The target is Holliday junction resolvase from the TACK group.

Target sequence: MSRGYVRGRYAEERLVAKLLTAGWIACRTPMSGGAAQVDVEAIKPSERRLALIEVKSTLKSSITIPVDSLEKMRARFESWYKHMMRDDWRVEYVLAVLWRVKGGRGFWTLKDIRGYVEQAKPLTARRDDKEWTWRP

Starting antibody Fv, with VH and VL each numbered sequentially: VH: EVTLKESGPALVKPTQTLTLTCTFSGFSLSTSSVSLGWIRQPPGKALEWLANIYYNDTKRYNPSLKNRLTISKDTSKNQVVLTMTNMDPVDTATYYCARWYFFAFDVWGQGTMVTVSS VL: DIQMTQSPSSLSASVGDRVTITCLASEDIKKYLAWYQQKPGKAPKLLIYAADTLESGVPSRFSGSGSGTDYTLTISSLQPEDFATYYCQQYRRSPWTFGGGTKVEIK

Here is the predicted structure of the unmutated complex.
């Protein structure tokens, strides 16, 4: 197992634990050969919310999310559309970044990236952004 | 029932700023399921997308008009406002407010005609 | 920007005819395409989204097909109320763009 895979898995597992504490049912998405995938999928039935989440972990002060990553998030929702038939649920596209700190805990930022996904606009997430708008 | 209604001036002079208001009912822009957009149509011409706004205040503009457009919302009044600066006679059009629901503009207002002339 | 080219720009057809309207994208739009109907003096009305999915309440004589860059709206048996202009719209990438429209006239 590569070191990159182990680091990615750790960040995703931490996010899942955080979401469970916030009342979500969340899991890491396994690798598959068929449909587009996101890193974490979560539902909050009490609020009728579905979250499709891309997870990043970095020591850098910024990270750019390419259009291809956004398109896979969009395709994930669309692959389920005709099977779900659920008009009263909200679907949210989330970027979750773990900003690692050498010798320290790090911290998360969570952003609702709906407008980037639907418009296929790449985004740069920054460590020092003052407001991240997705609230679990 | 979902409804949208545009309001604003019918006549604007060149160089002036246009302000259009969309008042909506039957849904909440505080959800992430929809966004609200503006589209214009010059007389006898094709539709042109202008801007969309989401509940988290994410704003998307047509790049060709980005320097002239501002979109904002007041969720307590169920309103979205479009401002377009430096109006010119070529901006004469019917301006529509429409709701975007994942795959399309599924609900449109009736539109408001704006004429730009001296 | 993704350019959407509709053809024909106008057509005349008789009630009962099969009508086909084509929309060509300047690049792959992955079925991120909607079709709208607009009658004179009225706002557009959604007919089809996701290239081939019929909006609720739209008559089944309307259908959409296509993939990649080539998309088609078909009216299987033209009715008098189908006299309108039809627009395609891509929503794969910003800016969202519309085709130039196809005006359908009754012969």

All structures and binding effects described here are computed predictions, not measurements.

Where VL Arg92 in CDR-L3 is swapped to Lys, the binder's predicted affinity slips. Arg92 forms a salt bridge with Glu71, on a target helix, whereas the modelled lysine has no well-defined position. Both are positive, so charge alone seems insufficient. Arginine's longer reach and broad guanidinium group may be what this glutamate needs. The starting design remains the reference, meaning the best design so far, on which each new variant is built.

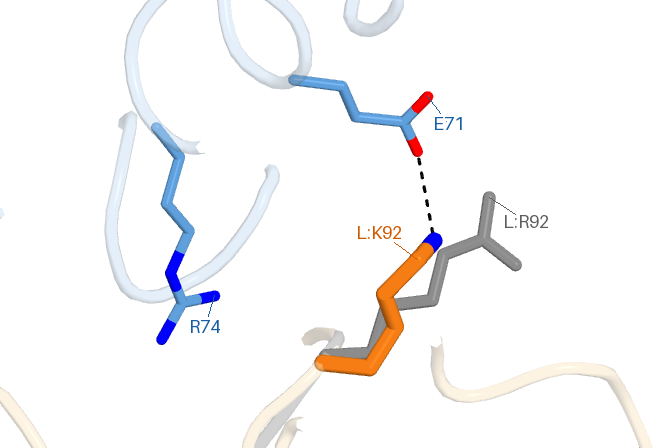
VL Arg92 to Lys beside target Glu71 and Arg74, with the old side chain in gray, the new one in orange and target residues in blue. Throughout, dashed lines are the polar contacts of just the one model drawn; a bond that most other predictions lack is treated as absent in the text.

The next variant carries VH Thr58 to Phe in CDR-H2; predicted affinity increases greatly relative to the reference. Threonine only grazes target Gly115, but phenylalanine lies against Gly115, Tyr116 and Trp132. Glycine leaves the helix backbone exposed, and a flat ring can cover that surface while meeting the neighboring aromatics, which probably explains the gain. Nearby, VH Tyr54 adds contacts with target Glu118 and Gln119, while VH Trp49 and Arg60 give up some of theirs. Phe58 is carried forward.

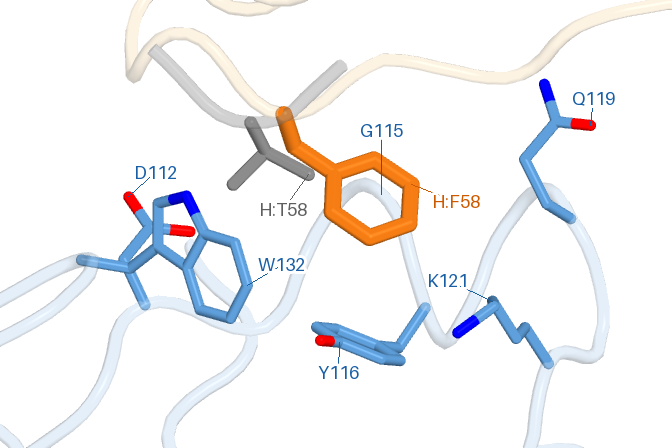
VH Thr58 to Phe, with target Asp112, Gly115, Tyr116, Gln119, Lys121 and Trp132.

If VH Arg60 to Ala goes ahead in CDR-H2, the reference is predicted to be outperformed. Arg60 rests against target Gln119 and Lys121, bringing two positive charges close together. Alanine keeps the Gln119 contact without the charge. Relief of repulsion is the likely benefit, and it appears to outweigh the packing lost between VH Tyr54 and target Gln119. Ala60 joins the reference.

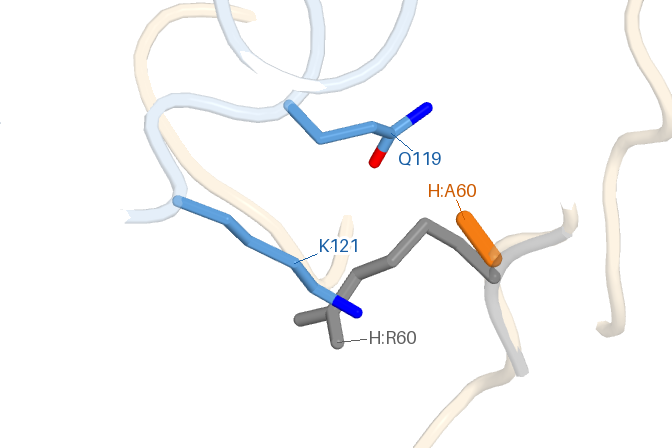
VH Arg60 to Ala, with target Gln119 and Lys121.

Where VH Ser33 to Asn and VH Val34 to Pro in CDR-H1 are combined with VL Thr53 to Asp in CDR-L2, predicted affinity climbs. Ser33 hydrogen-bonds to the backbone of target Val91 and, through its own backbone, to target Arg114. Asn33 keeps both bonds, and its amide adds others to the target's Trp89 backbone and to Arg114. Neither residue at VH 34 makes a lasting target contact, though proline may stiffen the loop. At VL 53, a hydrogen bond to target Lys82 becomes a salt bridge.

Elsewhere, VH Thr31 meets target Arg90, VH Tyr101 bonds to target Asp88, and VH Tyr55 loses its packing against target Arg114. This comparison cannot divide the credit among the swaps, and all three are carried forward.

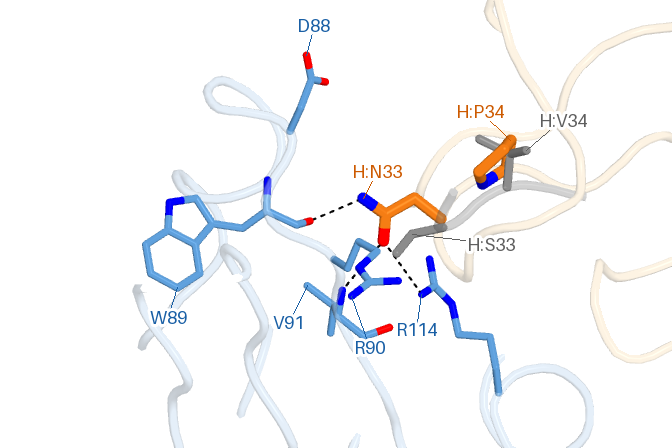
VH Ser33 to Asn and Val34 to Pro, with target Asp88, Trp89, Arg90, Val91 and Arg114.

With VH Thr31 to Tyr in CDR-H1, the variant's computed affinity matches the reference. Either side chain leans on target Arg90, and the larger ring finds no additional partner. VH Phe102 picks up a contact with target Arg114, with no evident benefit. Thr31 stays.

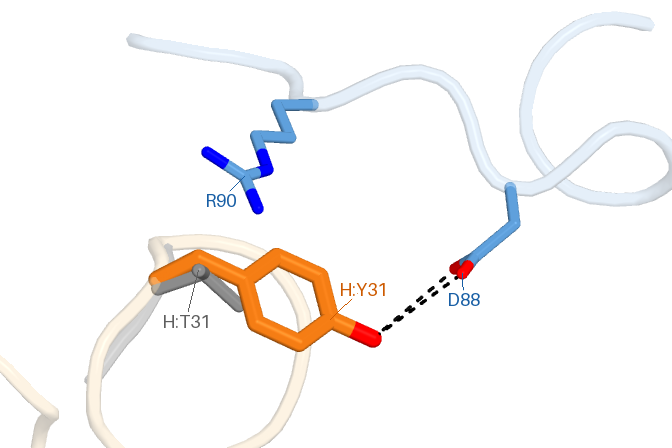
VH Thr31 to Tyr, with target Asp88 and Arg90.

If VL Asp53 to Asn is made in CDR-L2, the reference is expected to be matched as a binder. The neutral amide gives up the salt bridge and only brushes target Lys82. This suggests that the ion pair is worth little, as often happens when water competes for both charges. Asp53 is retained.

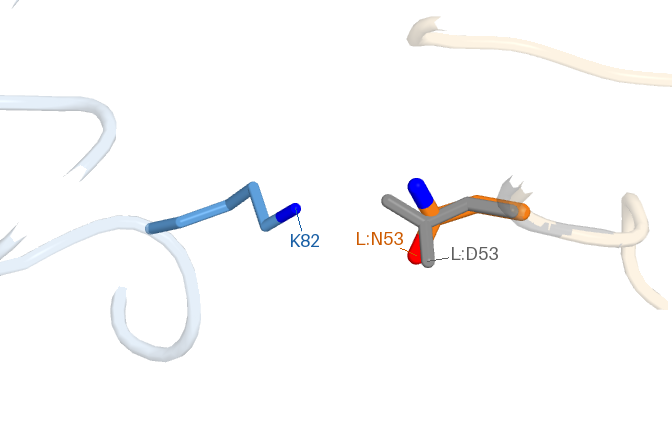
VL Asp53 to Asn, with target Lys82.

Where the swap is VL Asp53 to Arg, modelled affinity is preserved. A positive group now sits near target Lys82 in place of the salt bridge, so the contacts alone would suggest a penalty. Perhaps these long, flexible side chains can keep their charges solvated. The reference is unchanged.

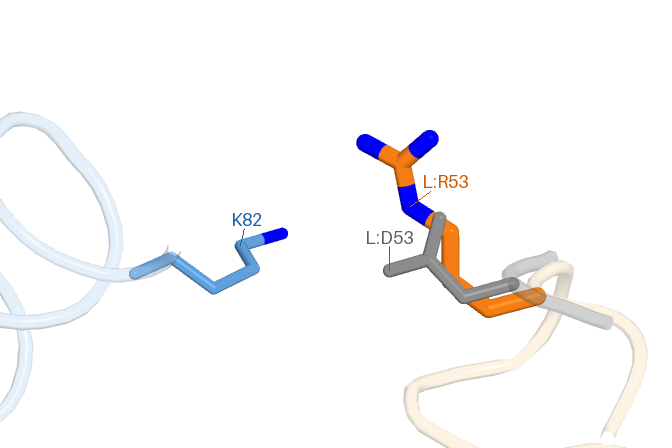
VL Asp53 to Arg, with target Lys82.

Take the variant VH Thr31 to Glu; predicted affinity is level with the reference. Glutamate could in principle pair with target Arg90, but it scarcely reaches the residue that threonine rests against. Losing that packing appears to cost little. Thr31 is kept.

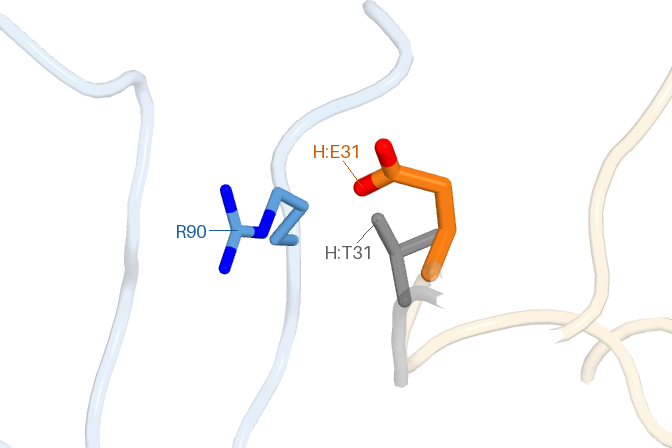
VH Thr31 to Glu, with target Arg90.

If VL Asp53 to Thr restores the starting residue, the variant is predicted to bind about as well as the reference. The salt bridge to target Lys82 dwindles to a glancing contact. Because this undoes just one part of the earlier triple swap, it points to VH Asn33, VH Pro34 or both as the source of that gain. Asp53 remains in place.

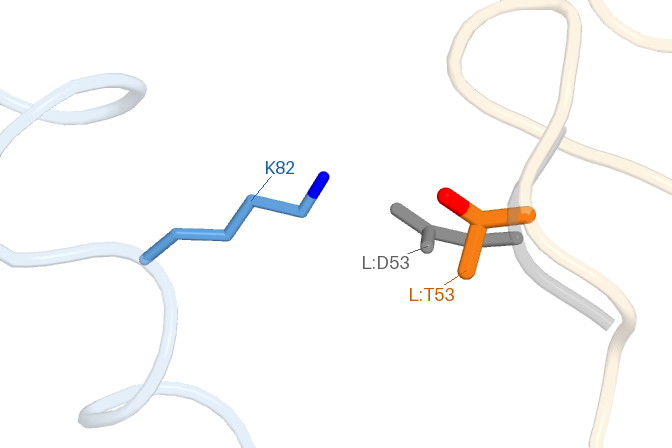
VL Asp53 to Thr, with target Lys82.

Where VH Asn33 to Thr in CDR-H1, VH Tyr101 to Gly in CDR-H3 and VL Lys30 to Arg in CDR-L1 are made together, predicted affinity falls. Thr33 holds none of asparagine's bonds to target Trp89, Val91 and Arg114, and neighboring VH Ser32 loses its bonds too. Gly101 gives up tyrosine's packing against target Met85 and its hydrogen bond to target Asp88. VL 30 only skims the target with either side chain, while VL Arg93 leaves target Ala120.

New contacts from VH Trp100 and Phe102 do not make up the difference. The two VH swaps are the likelier causes, although neither is isolated here. None of the three is adopted.

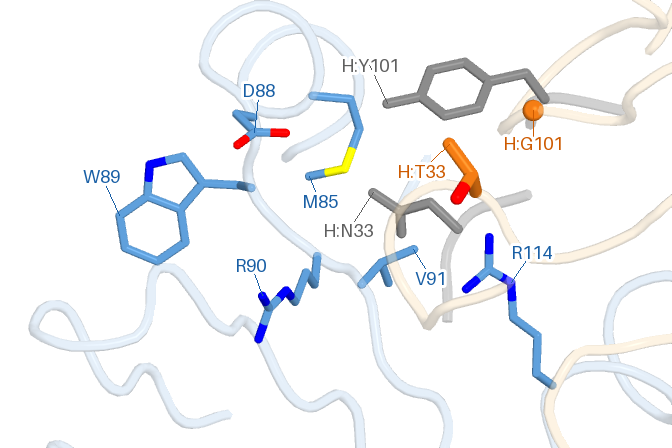
VH Asn33 to Thr and Tyr101 to Gly, with target Met85, Asp88, Trp89, Arg90, Val91 and Arg114.

The variant VH Ser32 to Tyr, in CDR-H1, has about the same computed affinity as the reference. Serine's hydrogen bonds to target Val91 and Arg114 disappear, and the ring takes over from VH Thr31 against target Arg90. VH Tyr55 also regains contact with target Arg114. New packing may offset the lost bonds, or those bonds may contribute little. Ser32 stays.

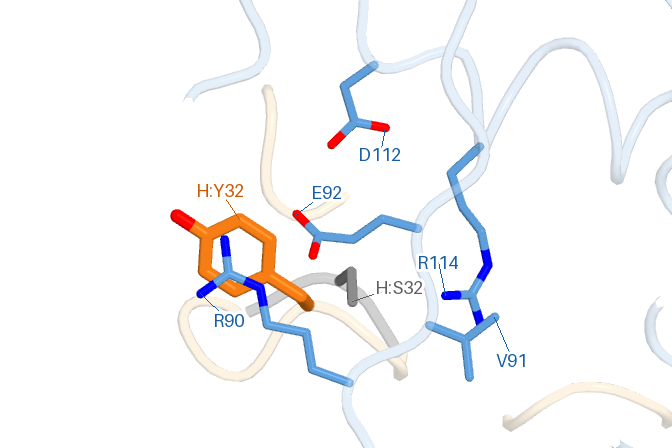
VH Ser32 to Tyr, with target Arg90, Val91, Glu92, Asp112 and Arg114.

If VL Asp53 to Gln goes ahead, predicted binding is on a par with the reference. Glutamine makes only marginal contact with target Lys82, and elsewhere VH Asn56 meets target Trp132. Acidic, neutral and basic residues all fare alike at VL 53, so its salt bridge looks dispensable. The reference keeps Asp53.

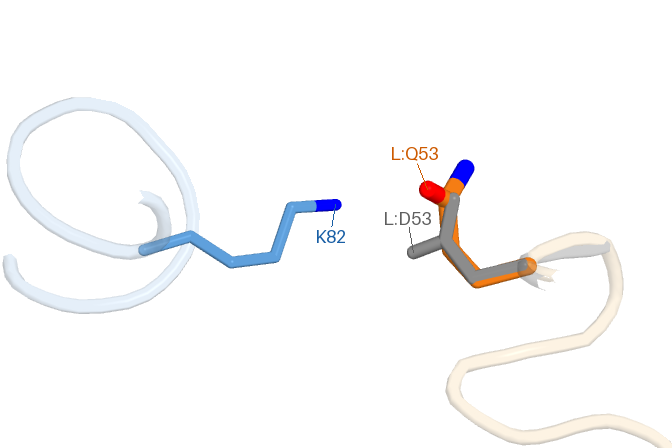
VL Asp53 to Gln, with target Lys82.

Where VH Thr31 to Asp is made, modelled affinity holds steady. Aspartate replaces threonine's packing with a salt bridge to target Arg90, which the longer glutamate does not form. The attraction may merely repay the cost of stripping water from the charges. Thr31 is retained.

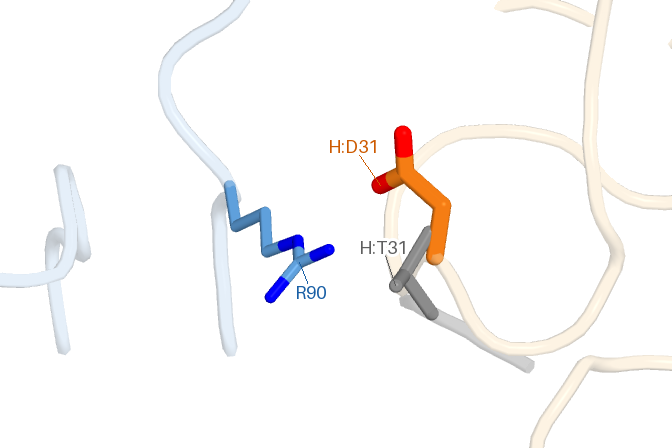
VH Thr31 to Asp, with target Arg90.

Consider the variant VH Asn33 to Asp; predicted affinity decreases relative to the reference. Aspartate has nearly the same shape, yet keeps no stable hold on target Trp89, Val91 or Arg114. Backbone carbonyls need a hydrogen-bond donor, which asparagine supplies and aspartate lacks. Threonine can donate but also fails to engage in its triple variant, so geometry probably matters too. VH Ser32 again loses its bonds and VH Tyr101 comes away from target Met85, while VH Tyr55 and Trp100 gain contacts. Asn33 stays.

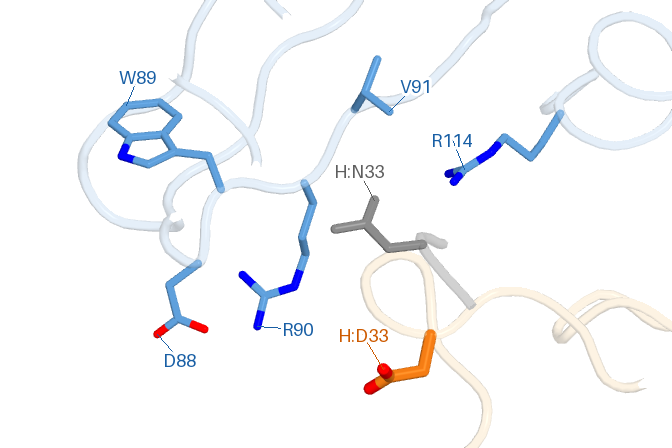
VH Asn33 to Asp, with target Asp88, Trp89, Arg90, Val91 and Arg114.

If VL Tyr91 to Phe is made in CDR-L3, the variant is expected to equal the reference as a binder. The hydrogen bond to target Arg74 comes from the binder's backbone, so it survives removal of the hydroxyl, and the phenylalanine also lies against that arginine. VH Trp100 gains a bond to target Glu118 as VH Tyr101 loses one to target Asp88. Tyr91 is kept.

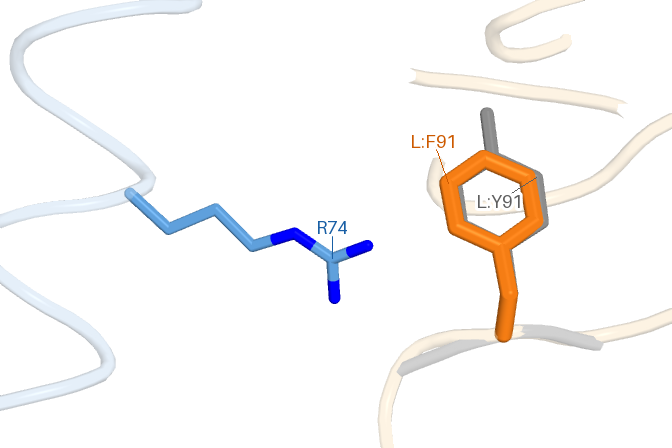
VL Tyr91 to Phe, with target Arg74.

The best design overall carries VH Ser33 to Asn, Val34 to Pro, Thr58 to Phe and Arg60 to Ala, together with VL Thr53 to Asp. It is predicted to bind far better than the starting design, and its interface is modelled with confidence.

Final sequence: VH: EVTLKESGPALVKPTQTLTLTCTFSGFSLSTSNPSLGWIRQPPGKALEWLANIYYNDFKAYNPSLKNRLTISKDTSKNQVVLTMTNMDPVDTATYYCARWYFFAFDVWGQGTMVTVSS VL: DIQMTQSPSSLSASVGDRVTITCLASEDIKKYLAWYQQKPGKAPKLLIYAADDLESGVPSRFSGSGSGTDYTLTISSLQPEDFATYYCQQYRRSPWTFGGGTKVEIK

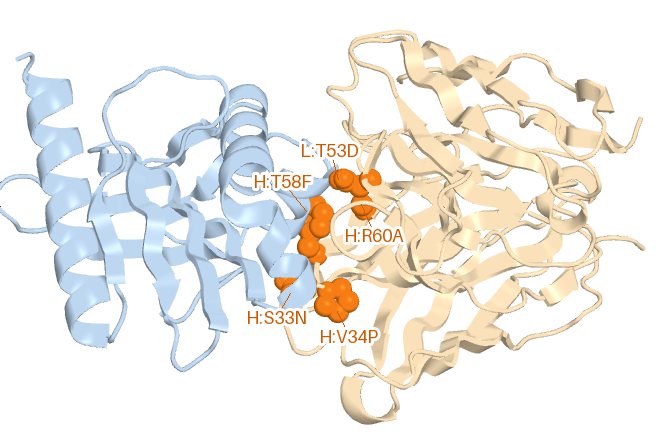
The whole final complex, with the target in pale blue, the binder in pale orange and side chains that differ from the start as orange spheres.

Against this target, the predictions favor an aromatic ring at VH 58 to cover target Gly115 and Tyr116, and a small, uncharged residue at VH 60 beside target Gln119 and Lys121. They favor asparagine at VH 33, tested alongside VH Pro34, to bond with target Arg114 and the backbone of Trp89 and Val91. At VL 92 they prefer arginine, paired with target Glu71.

The modelled interface also rests on residues never swapped alone. VH Tyr101, Phe102 and Phe103 together cover the hydrophobic patch around target Phe77, Met85 and Val91. VH Tyr54, Tyr55 and Asn56, with VL Ser94, supply hydrogen bonds across target Asp112, Glu118 and Gln119.

VH 31, VH 32, VL 53 and VL 91 tolerate the swaps tried, and salt bridges to target Arg90 or Lys82 bring no clear predicted gain. The choices to avoid are arginine at VH 60, aspartate at VH 33, lysine at VL 92 and, less certainly, threonine at VH 33 or glycine at VH 101.